# A nanobody against a Cohnella LytTR family protein

The target was the LytTR family transcriptional regulator DNA-binding domain-containing protein from Cohnella.

Target sequence: MWLSVTRDQEGRSGLLNVSIEDVLYLESDFEKWVRVHTREEHFYIAGTLIYWTNAFQAAGHAFQKVDRNIVVHEPKIKRLDPVFAMAYFDCEIDKHAKKITLAQKYYKELVRKAGQHELTIMIAAAT

Starting nanobody, numbered sequentially along the chain: QVQLQESGGGLVQAGGSLRLTCALSERDYEIVFLGWFRQPPGKEREFVASLNRKSGRTHYTDSVKGRFTISRDNAENTLYLQMNSLKTEDTAVYYCAAIAFGRDDPDDLKIYWGQGTQVTVSS

The two are predicted to dock like this:
């Protein structure tokens, strides 16, 4: 399944397609844009986090709201820093690794899912 | 509450081995993850190894892969860190850690730390 995105906030770059399987998380500023994050870059899409969360879930993709401004593609989480409640999308971390902050409620749920084998996640502090 | 007590630290020559032991005591909490961290002199505490209590899946920081092994004795409620081919850079205070949920309060997630044990590797 494909998502039509732009490289800029105003749509001047034109449309291109990104596979939903490459989407790690969505991010919003609550006013203008939704940023679509892949492993190496980001793109922009119109609408709201709520709209896209509902649309992805209805299509059978496991996207979850994890903070006020972040919706994560949950199976893409590979590493959790339990000290700072930070999630990463690779087991190996460098200075360019994408990461997200988790609200406490979701952090606890994620730890529980990982502990019960519902998700495969490496528990490791970033530093 | 969870109580963690490390032992087995000491002075060892480079190339040598040590086995750290962490005695676990859990009451009213259920441990889901276990791990070892270390604090080198003048540095922040850093991750060494982790173990998923249910699956037994382990992870290691790159600098210790192939040299250190985290393991657990289910019968004795004990966590181990076998440290082989020790280097001077492995000198640190080593802490065992546990992530646990309250049995009566599933929203009560805590990280518990041991008191630490000193490992000193001389050249």
């Amino acid at each position: 399944m494909w998502l039509s995105v732009t490289r800029d906030q105003e749509g001047r770059s034109g449309l291109l397609n990104v596979s939903i399987e490459d989407v790690l998380y969505l991010e919003s500023d609550f006013e203008k844009w939704v940023r679509v994050h892949t492993r190496e870059e980001h793109f922009y899409i119109a609408g709201t986090l709520i709209y896209w969360t509902n649309a992805f879930q209805a299509a059978g993709h496991a996207f979850q709201k994890v903070d006020r401004n972040i919706v994560v593609h949950e199976p893409k989480i590979k590493r959790l820093d339990p000290v700072f409640a930070m999630a990463y999308f690779d087991c190996e971390i460098d200075k360019h690794a994408k990461k997200i902050t988790l609200a406490q409620k979701y952090y606890k749920e994620l730890v529980r899912k990982a502990g019960q084998h519902e998700l495969t996640i490496m528990i490791a502090a970033a530093t | 509450q969870v109580q963690l007590q490390e032992s087995g630290g000491g002075l060892v020559q480079a190339g040598g081995s040590l086995r750290l032991t962490c005695a676990l005591s859990e009451r009213d909490y259920e441990i889901v993850f276990l791990g070892w961290f270390r604090q080198p002199p003048g540095k922040e505490r850093e991750f060494v190894a982790s173990l998923n209590r249910k699956s037994g899946r382990t992870h290691y920081t790159d600098s210790v892969k192939g040299r250190f092994t985290i393991s657990r004795d289910n019968a004795e409620n004990t966590l181990y860190l076998q440290m082989n081919s020790l280097k001077t850079e492995d000198t640190a205070v080593y802490y065992c850690a546990a992530i646990a949920f309250g049995r009566d309060d599933p929203d009560d997630l805590k990280i518990y730390w041991g008191q630490g044990t000193q490992v000193t590797v001389s050249s």

All structures and binding outcomes described here were predicted by computation, and none came from an assay.

## CDR3 at the target's helical face and P82

The first variant carried L109→F and K110→D in the binder's CDR3, and predicted binding was reduced relative to its parent, the starting nanobody. Binder L109 had rested against Y107, K108 and V111 on a helical stretch of the target, while binder K110 had made no lasting contact. The variant could not be placed reliably on the target, so its new contacts were unknown. Either the larger ring or the charge reversal could have been responsible, and neither was kept.

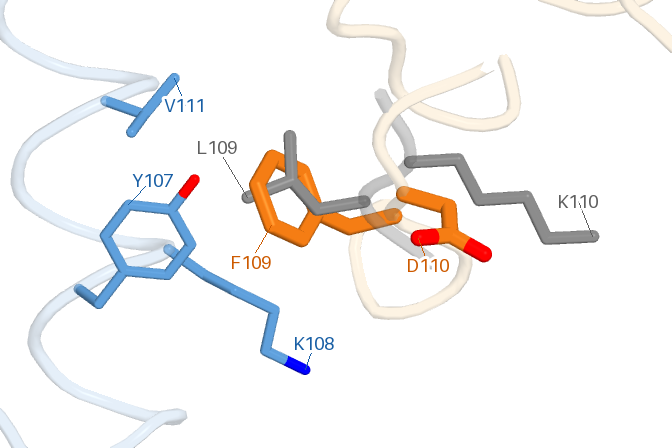
The binder's L109→F and K110→D are shown with target Y107, K108 and V111, with old side chains in gray, new ones in orange and target residues in blue. In every panel, a dashed line is a polar contact in that particular model; the description keeps to bonds found in a majority of the models.

Made alone, L109→F was also predicted to weaken binding. Again no dependable pose emerged, which showed that the ring was enough to do harm without the charge reversal. Target Y107, V111 and the hydrocarbon stem of K108 offered a nonpolar surface, but one that probably fitted leucine better than a broad, flat phenylalanine. The parent retained L109.

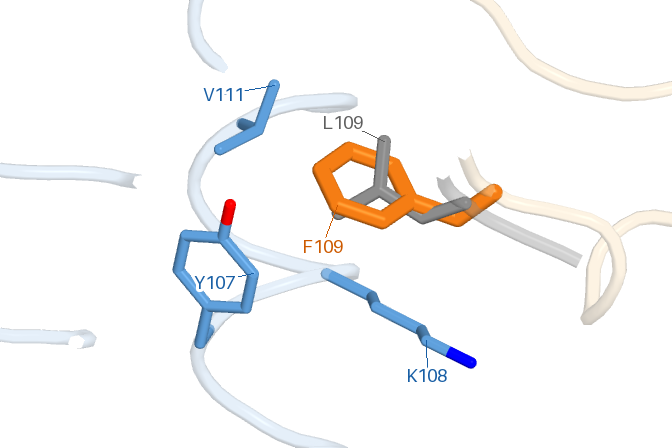
Binder L109→F is shown beside target Y107, K108 and V111.

With I111→V, farther along CDR3, the modelled interface deteriorated. The binder's isoleucine had packed against P82 in a target loop, whereas valine only grazed it. Valine keeps the branched shape but is shorter by a carbon, and that reach appeared to matter for meeting the proline ring. The replacement was dropped.

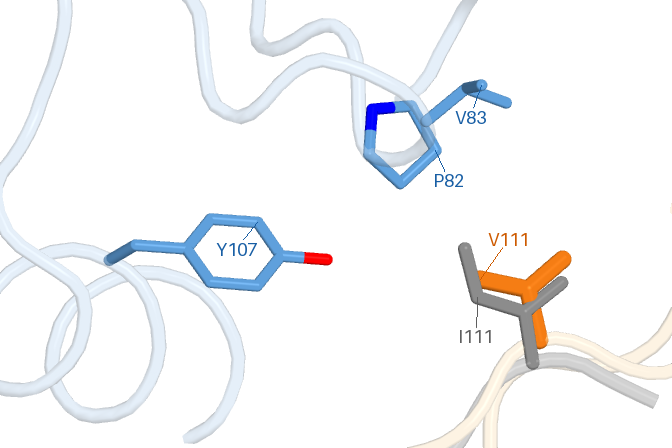
Binder I111→V is shown with target P82, V83 and Y107.

## Hydrogen bonds to the target backbone

The CDR2 replacement N52→Q reduced predicted binding. In the parent, binder N52 formed a hydrogen bond to the backbone of target A114, a helical residue; the variant had no well-defined pose. Glutamine offers the same amide on a longer, more flexible arm. Because a backbone partner has little freedom to move, the extra length may have carried the amide out of bonding position. N52 stayed.

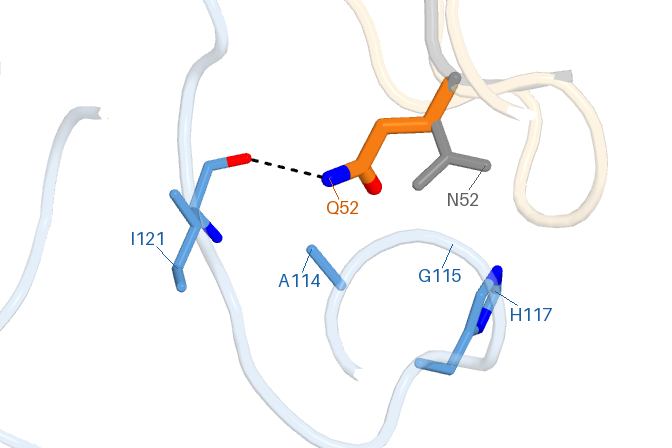
Binder N52→Q is shown near target A114, G115, H117 and I121.

A variant combining S50→G in CDR2 with D107→A in CDR3 was predicted to weaken binding greatly. Binder S50 had been hydrogen-bonded to the backbone of target I123, and binder D107 had used its own backbone to bond with target K108. Glycine removes the serine hydroxyl and loosens the chain. Alanine could in principle keep a backbone bond, but it removes a negative charge near a basic part of the target. With no trustworthy pose, the loss could not be divided between the replacements, and both were discarded.

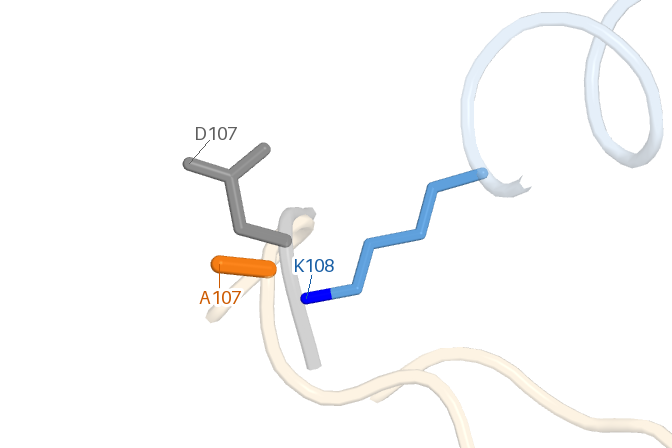
Binder D107→A is shown with target K108, with the variant laid onto the parent's pose.

## Side chains facing the helix and the adjoining loop

Predicted binding fell when the CDR3 leucine was exchanged for its isomer, L109→I. The packing against target Y107, K108 and V111 gave way to an uncertain placement. Isoleucine matches leucine in size and is similarly hydrophobic, but it branches closer to the backbone. The result suggested that this site was sensitive to shape as well as to nonpolar character, and the parent was retained.

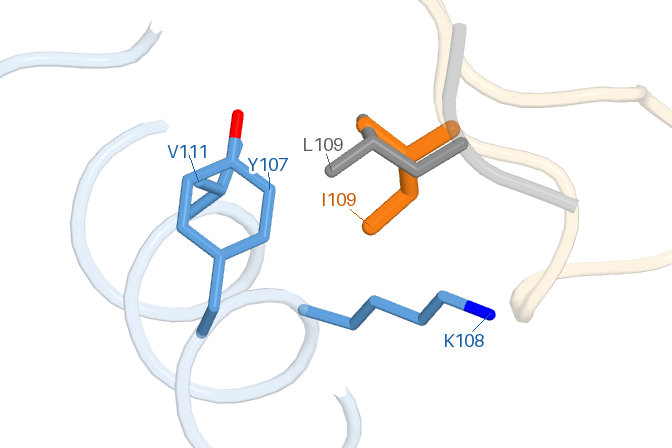
Binder L109→I is shown against target Y107, K108 and V111.

At the same position, L109→Q made the modelled interface deteriorate sharply. No reliable pose was obtained, and the variant was set aside. Glutamine would have brought a polar amide to the surface formed by target Y107, K108 and V111, where it might shed water without gaining a bonding partner. That would explain why it fared worse than phenylalanine or isoleucine, which changed the shape but remained nonpolar.

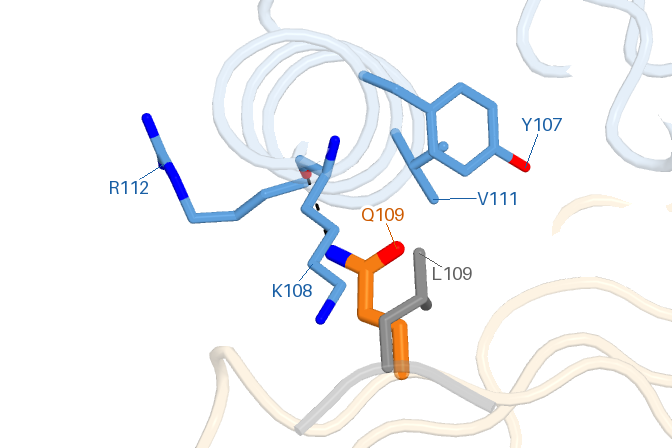
Binder L109→Q is shown with target Y107, K108, V111 and R112.

The pair V32→I in CDR1 and R57→H in CDR2 left predicted binding essentially unchanged. Binder V32 had only brushed target V111 and G115, and isoleucine did the same. Binder R57 had lain against T120 in the target loop following the helix, and histidine touched that residue more lightly. Neither replacement appeared to add useful surface, and neither was carried forward.

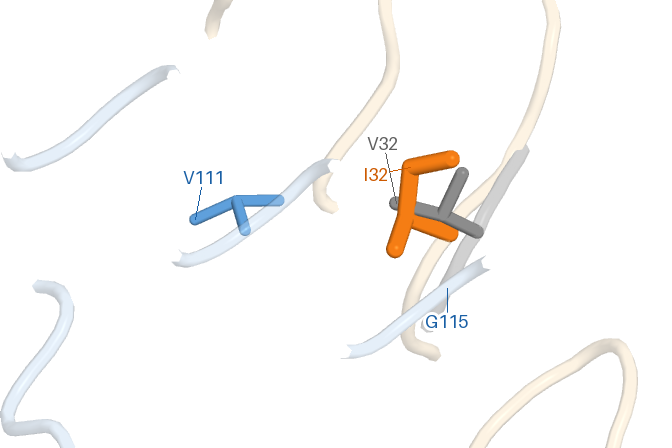
Binder V32→I is shown near target V111 and G115.

In CDR2, S50→P greatly reduced predicted binding. Proline has no hydroxyl to take over the serine's bond to the backbone of target I123. It also lacks a backbone NH and restricts the chain's conformation, so it may have disturbed the nanobody's local structure as well. The variant found no convincing position on the target, and S50 remained.

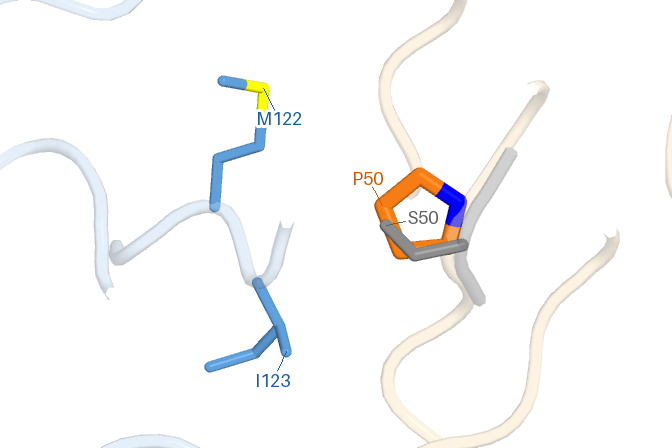
Binder S50→P is shown beside target M122 and I123.

When S50→G was combined with the CDR3 replacement F101→R, the modelled interface deteriorated severely. In the parent, binder S50 bonded to the backbone of target I123, and binder F101 lay against target V111 and R112. Arginine would have exchanged an aromatic surface for a positive charge next to the target's own arginine. Repulsion was plausible, but the pose was unresolved, and the glycine had also been present in an earlier large loss. The effect of F101→R therefore stayed uncertain, and neither replacement was kept.

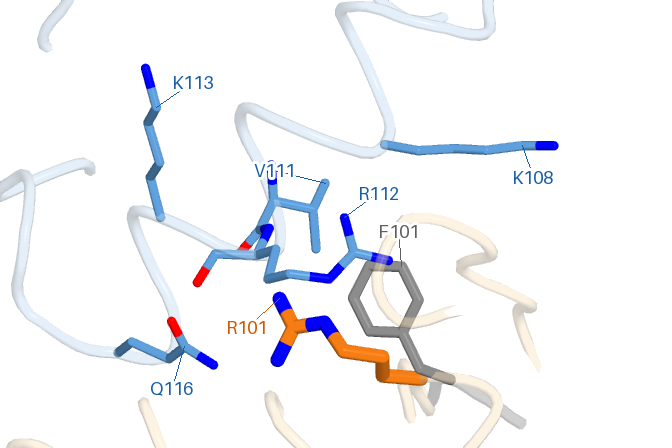
Binder F101→R is shown with target K108, V111, R112, K113 and Q116, with the variant laid onto the parent's pose.

## The target's E118–T120 segment and the P82–V111 surface

The next variant carried R57→Y in CDR2 and I99→L in CDR3, and predicted binding was greatly improved. Where binder R57 had met only target T120, tyrosine lay along E118, L119 and T120. Where binder I99 had met only target P82, leucine reached both P82 and V111.

A tyrosine ring offers a broad, fairly rigid face on which a loop can rest, and leucine's more distant branch point may have let it span the space between the target's proline and its helix. Both replacements extended the packing, but they were made together, so neither could be credited alone. This variant became the parent.

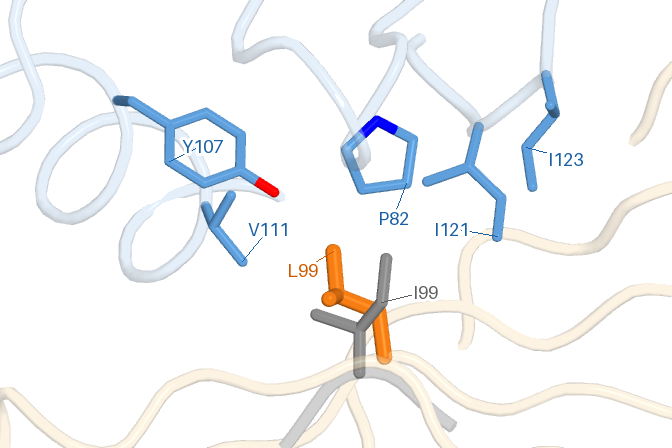
Binder I99→L is shown among target P82, Y107, V111, I121 and I123.

Changing the same positions again, with Y57→P and L99→D, was predicted to weaken binding drastically. The variant had no dependable pose. Proline could hardly have covered target E118, L119 and T120 as the tyrosine had, and aspartate would have put a charge against nonpolar target P82 and V111. Either could account for the loss, and the parent kept Y57 and L99.

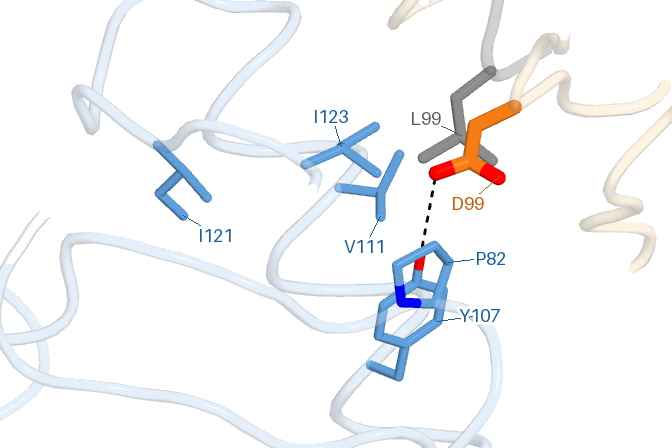
Binder L99→D is shown among target P82, Y107, V111, I121 and I123.

The single CDR1 replacement F33→L brought a large reduction in predicted binding. In the starting design, binder F33 had touched target A114, G115 and I123. In the current parent it sat among target V111, A114, L119, T120 and I121, joining the helix to the loop beyond it. Leucine gave no reliable placement. Although still hydrophobic, it was probably too small and not flat enough to fill that space, and F33 was retained.

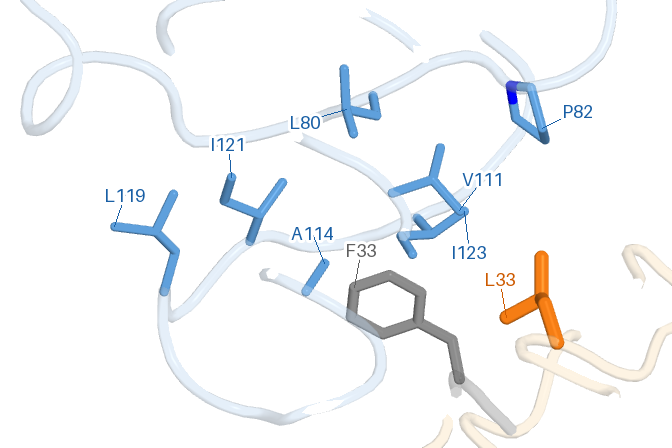
Binder F33→L is shown with target L80, P82, V111, A114, L119, I121 and I123.

With Y57→I in CDR2 and P106→I in CDR3, the modelled interface deteriorated. Binder I57 packed against target H117, giving up the tyrosine's contacts with E118, L119 and T120. Binder I106 preserved the hydrogen bond to target R112, which came from the binder's backbone and did not require a proline side chain. The contacts pointed to position 57 as the likelier cause, although losing proline's rigidity could also have contributed. The variant was not adopted.

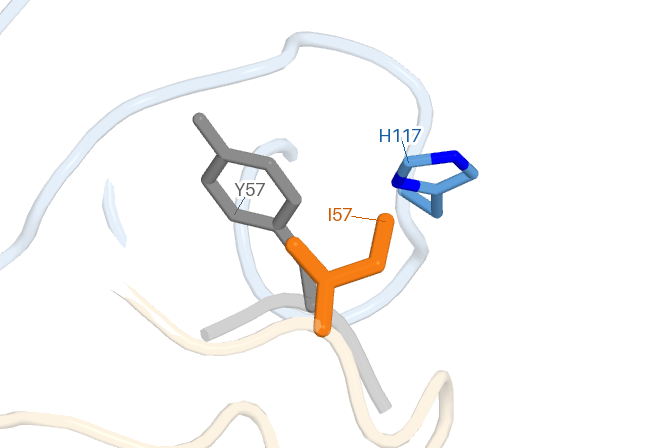
Binder Y57→I is shown with target H117, with the parent laid onto the variant's pose.

## Around target T120 and P82

Predicted binding dropped steeply with S50→L in CDR2 and I111→A in CDR3. In this parent, binder S50 formed hydrogen bonds to target T120 and to the backbone of I121, while binder I111 only skimmed target P82. Leucine would have added bulk and removed the hydroxyl, and alanine would have drawn back from the proline. The variant could not be positioned with confidence and was discarded. Every variant lacking S50 had suffered a large loss, consistent with a need for a small hydrogen-bonding residue, though only proline had been tried alone.

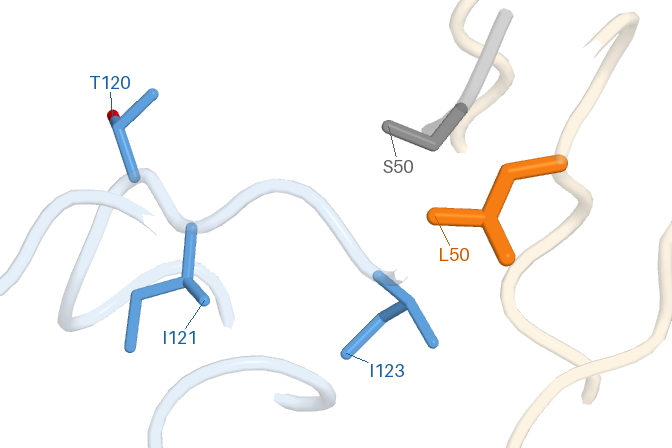
Binder S50→L is shown beside target T120, I121 and I123.

The CDR2 replacement T58→I was predicted to strengthen binding. Binder T58 had made only glancing contact with target T120, and isoleucine had no steady contact with the target at all. Its neighbor, binder H59, gained a hydrogen bond to E92 in a target loop. The isoleucine's own contacts thus did not explain the gain; it may have acted indirectly, by adjusting how CDR2 presented the histidine. This variant became the parent.

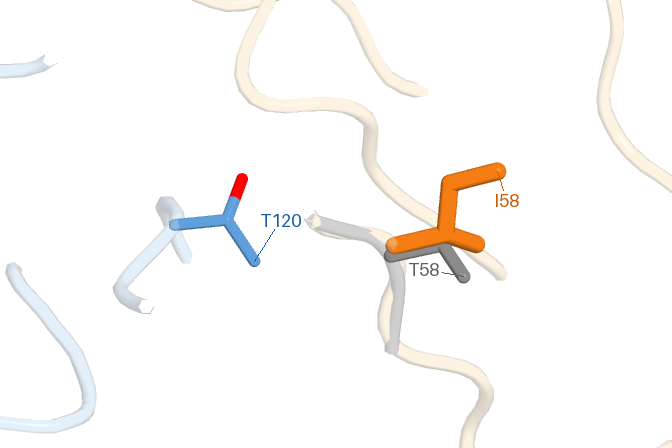
Binder T58→I is shown with target T120.

A variant with S55→D in CDR2 and I111→L in CDR3 showed greatly reduced predicted binding. Binder S55 had packed against target G115 and bonded to the backbone of H117. Aspartate stayed against G115 but bonded to target T120 instead. Binder I111 had packed against target P82 in this parent, whereas leucine met V83.

The nanobody also shifted as a whole, and its F33 lost target V111, A114 and L119 while gaining I123. Both new side chains had found partners, but apparently at the cost of unseating that central ring. Which replacement drove the shift was not established, and neither was kept.

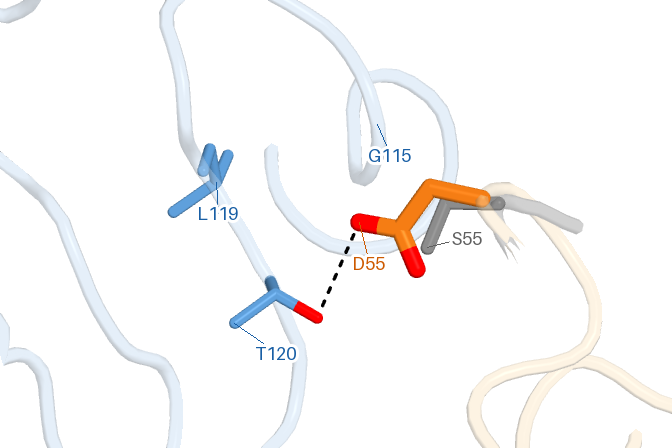
Binder S55→D is shown with target G115, L119 and T120, with the parent laid onto the variant's pose.

## The whole interface

The best design overall carried R57→Y, T58→I and I99→L. Its predicted binding was greatly improved over that of the starting nanobody, although confidence in the modelled interface was only moderate.

Final sequence: QVQLQESGGGLVQAGGSLRLTCALSERDYEIVFLGWFRQPPGKEREFVASLNRKSGYIHYTDSVKGRFTISRDNAENTLYLQMNSLKTEDTAVYYCAALAFGRDDPDDLKIYWGQGTQVTVSS

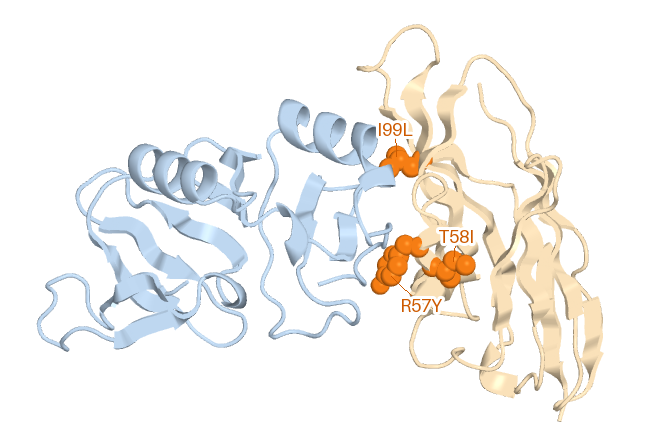
The final complex is shown with the target in pale blue, the binder in pale orange and the side chains from R57→Y, T58→I and I99→L as orange spheres.

On the target's helical face and at P82, the predictions favored closely fitted nonpolar side chains. Binder F33 bridged the helix and the following loop, L109 lay on target Y107, K108 and V111, and L99 and I111 met target P82. Binder F101 added packing on the helix, and binder D107 formed a salt bridge with target R112, though neither position was varied alone.

Along the target's A114–I121 stretch, the predictions favored short polar side chains beside a broad aromatic one. Binder S50, N52 and S55 supplied hydrogen bonds, largely to the target backbone, and Y57 covered target E118–T120. Isoleucine was preferred to threonine at binder position 58, next to the bond between binder H59 and target E92.

The predictions disfavored shrinking binder F33 or I111, lengthening N52, replacing S50, and changing the shape or polarity of L109. Variants that brought a charge to binder position 55, 99 or 101 also fared poorly, though always in company with another replacement. The favored binder widened its packing at positions 57 and 99 while keeping its small hydrogen-bonding residues and its central aromatic ring.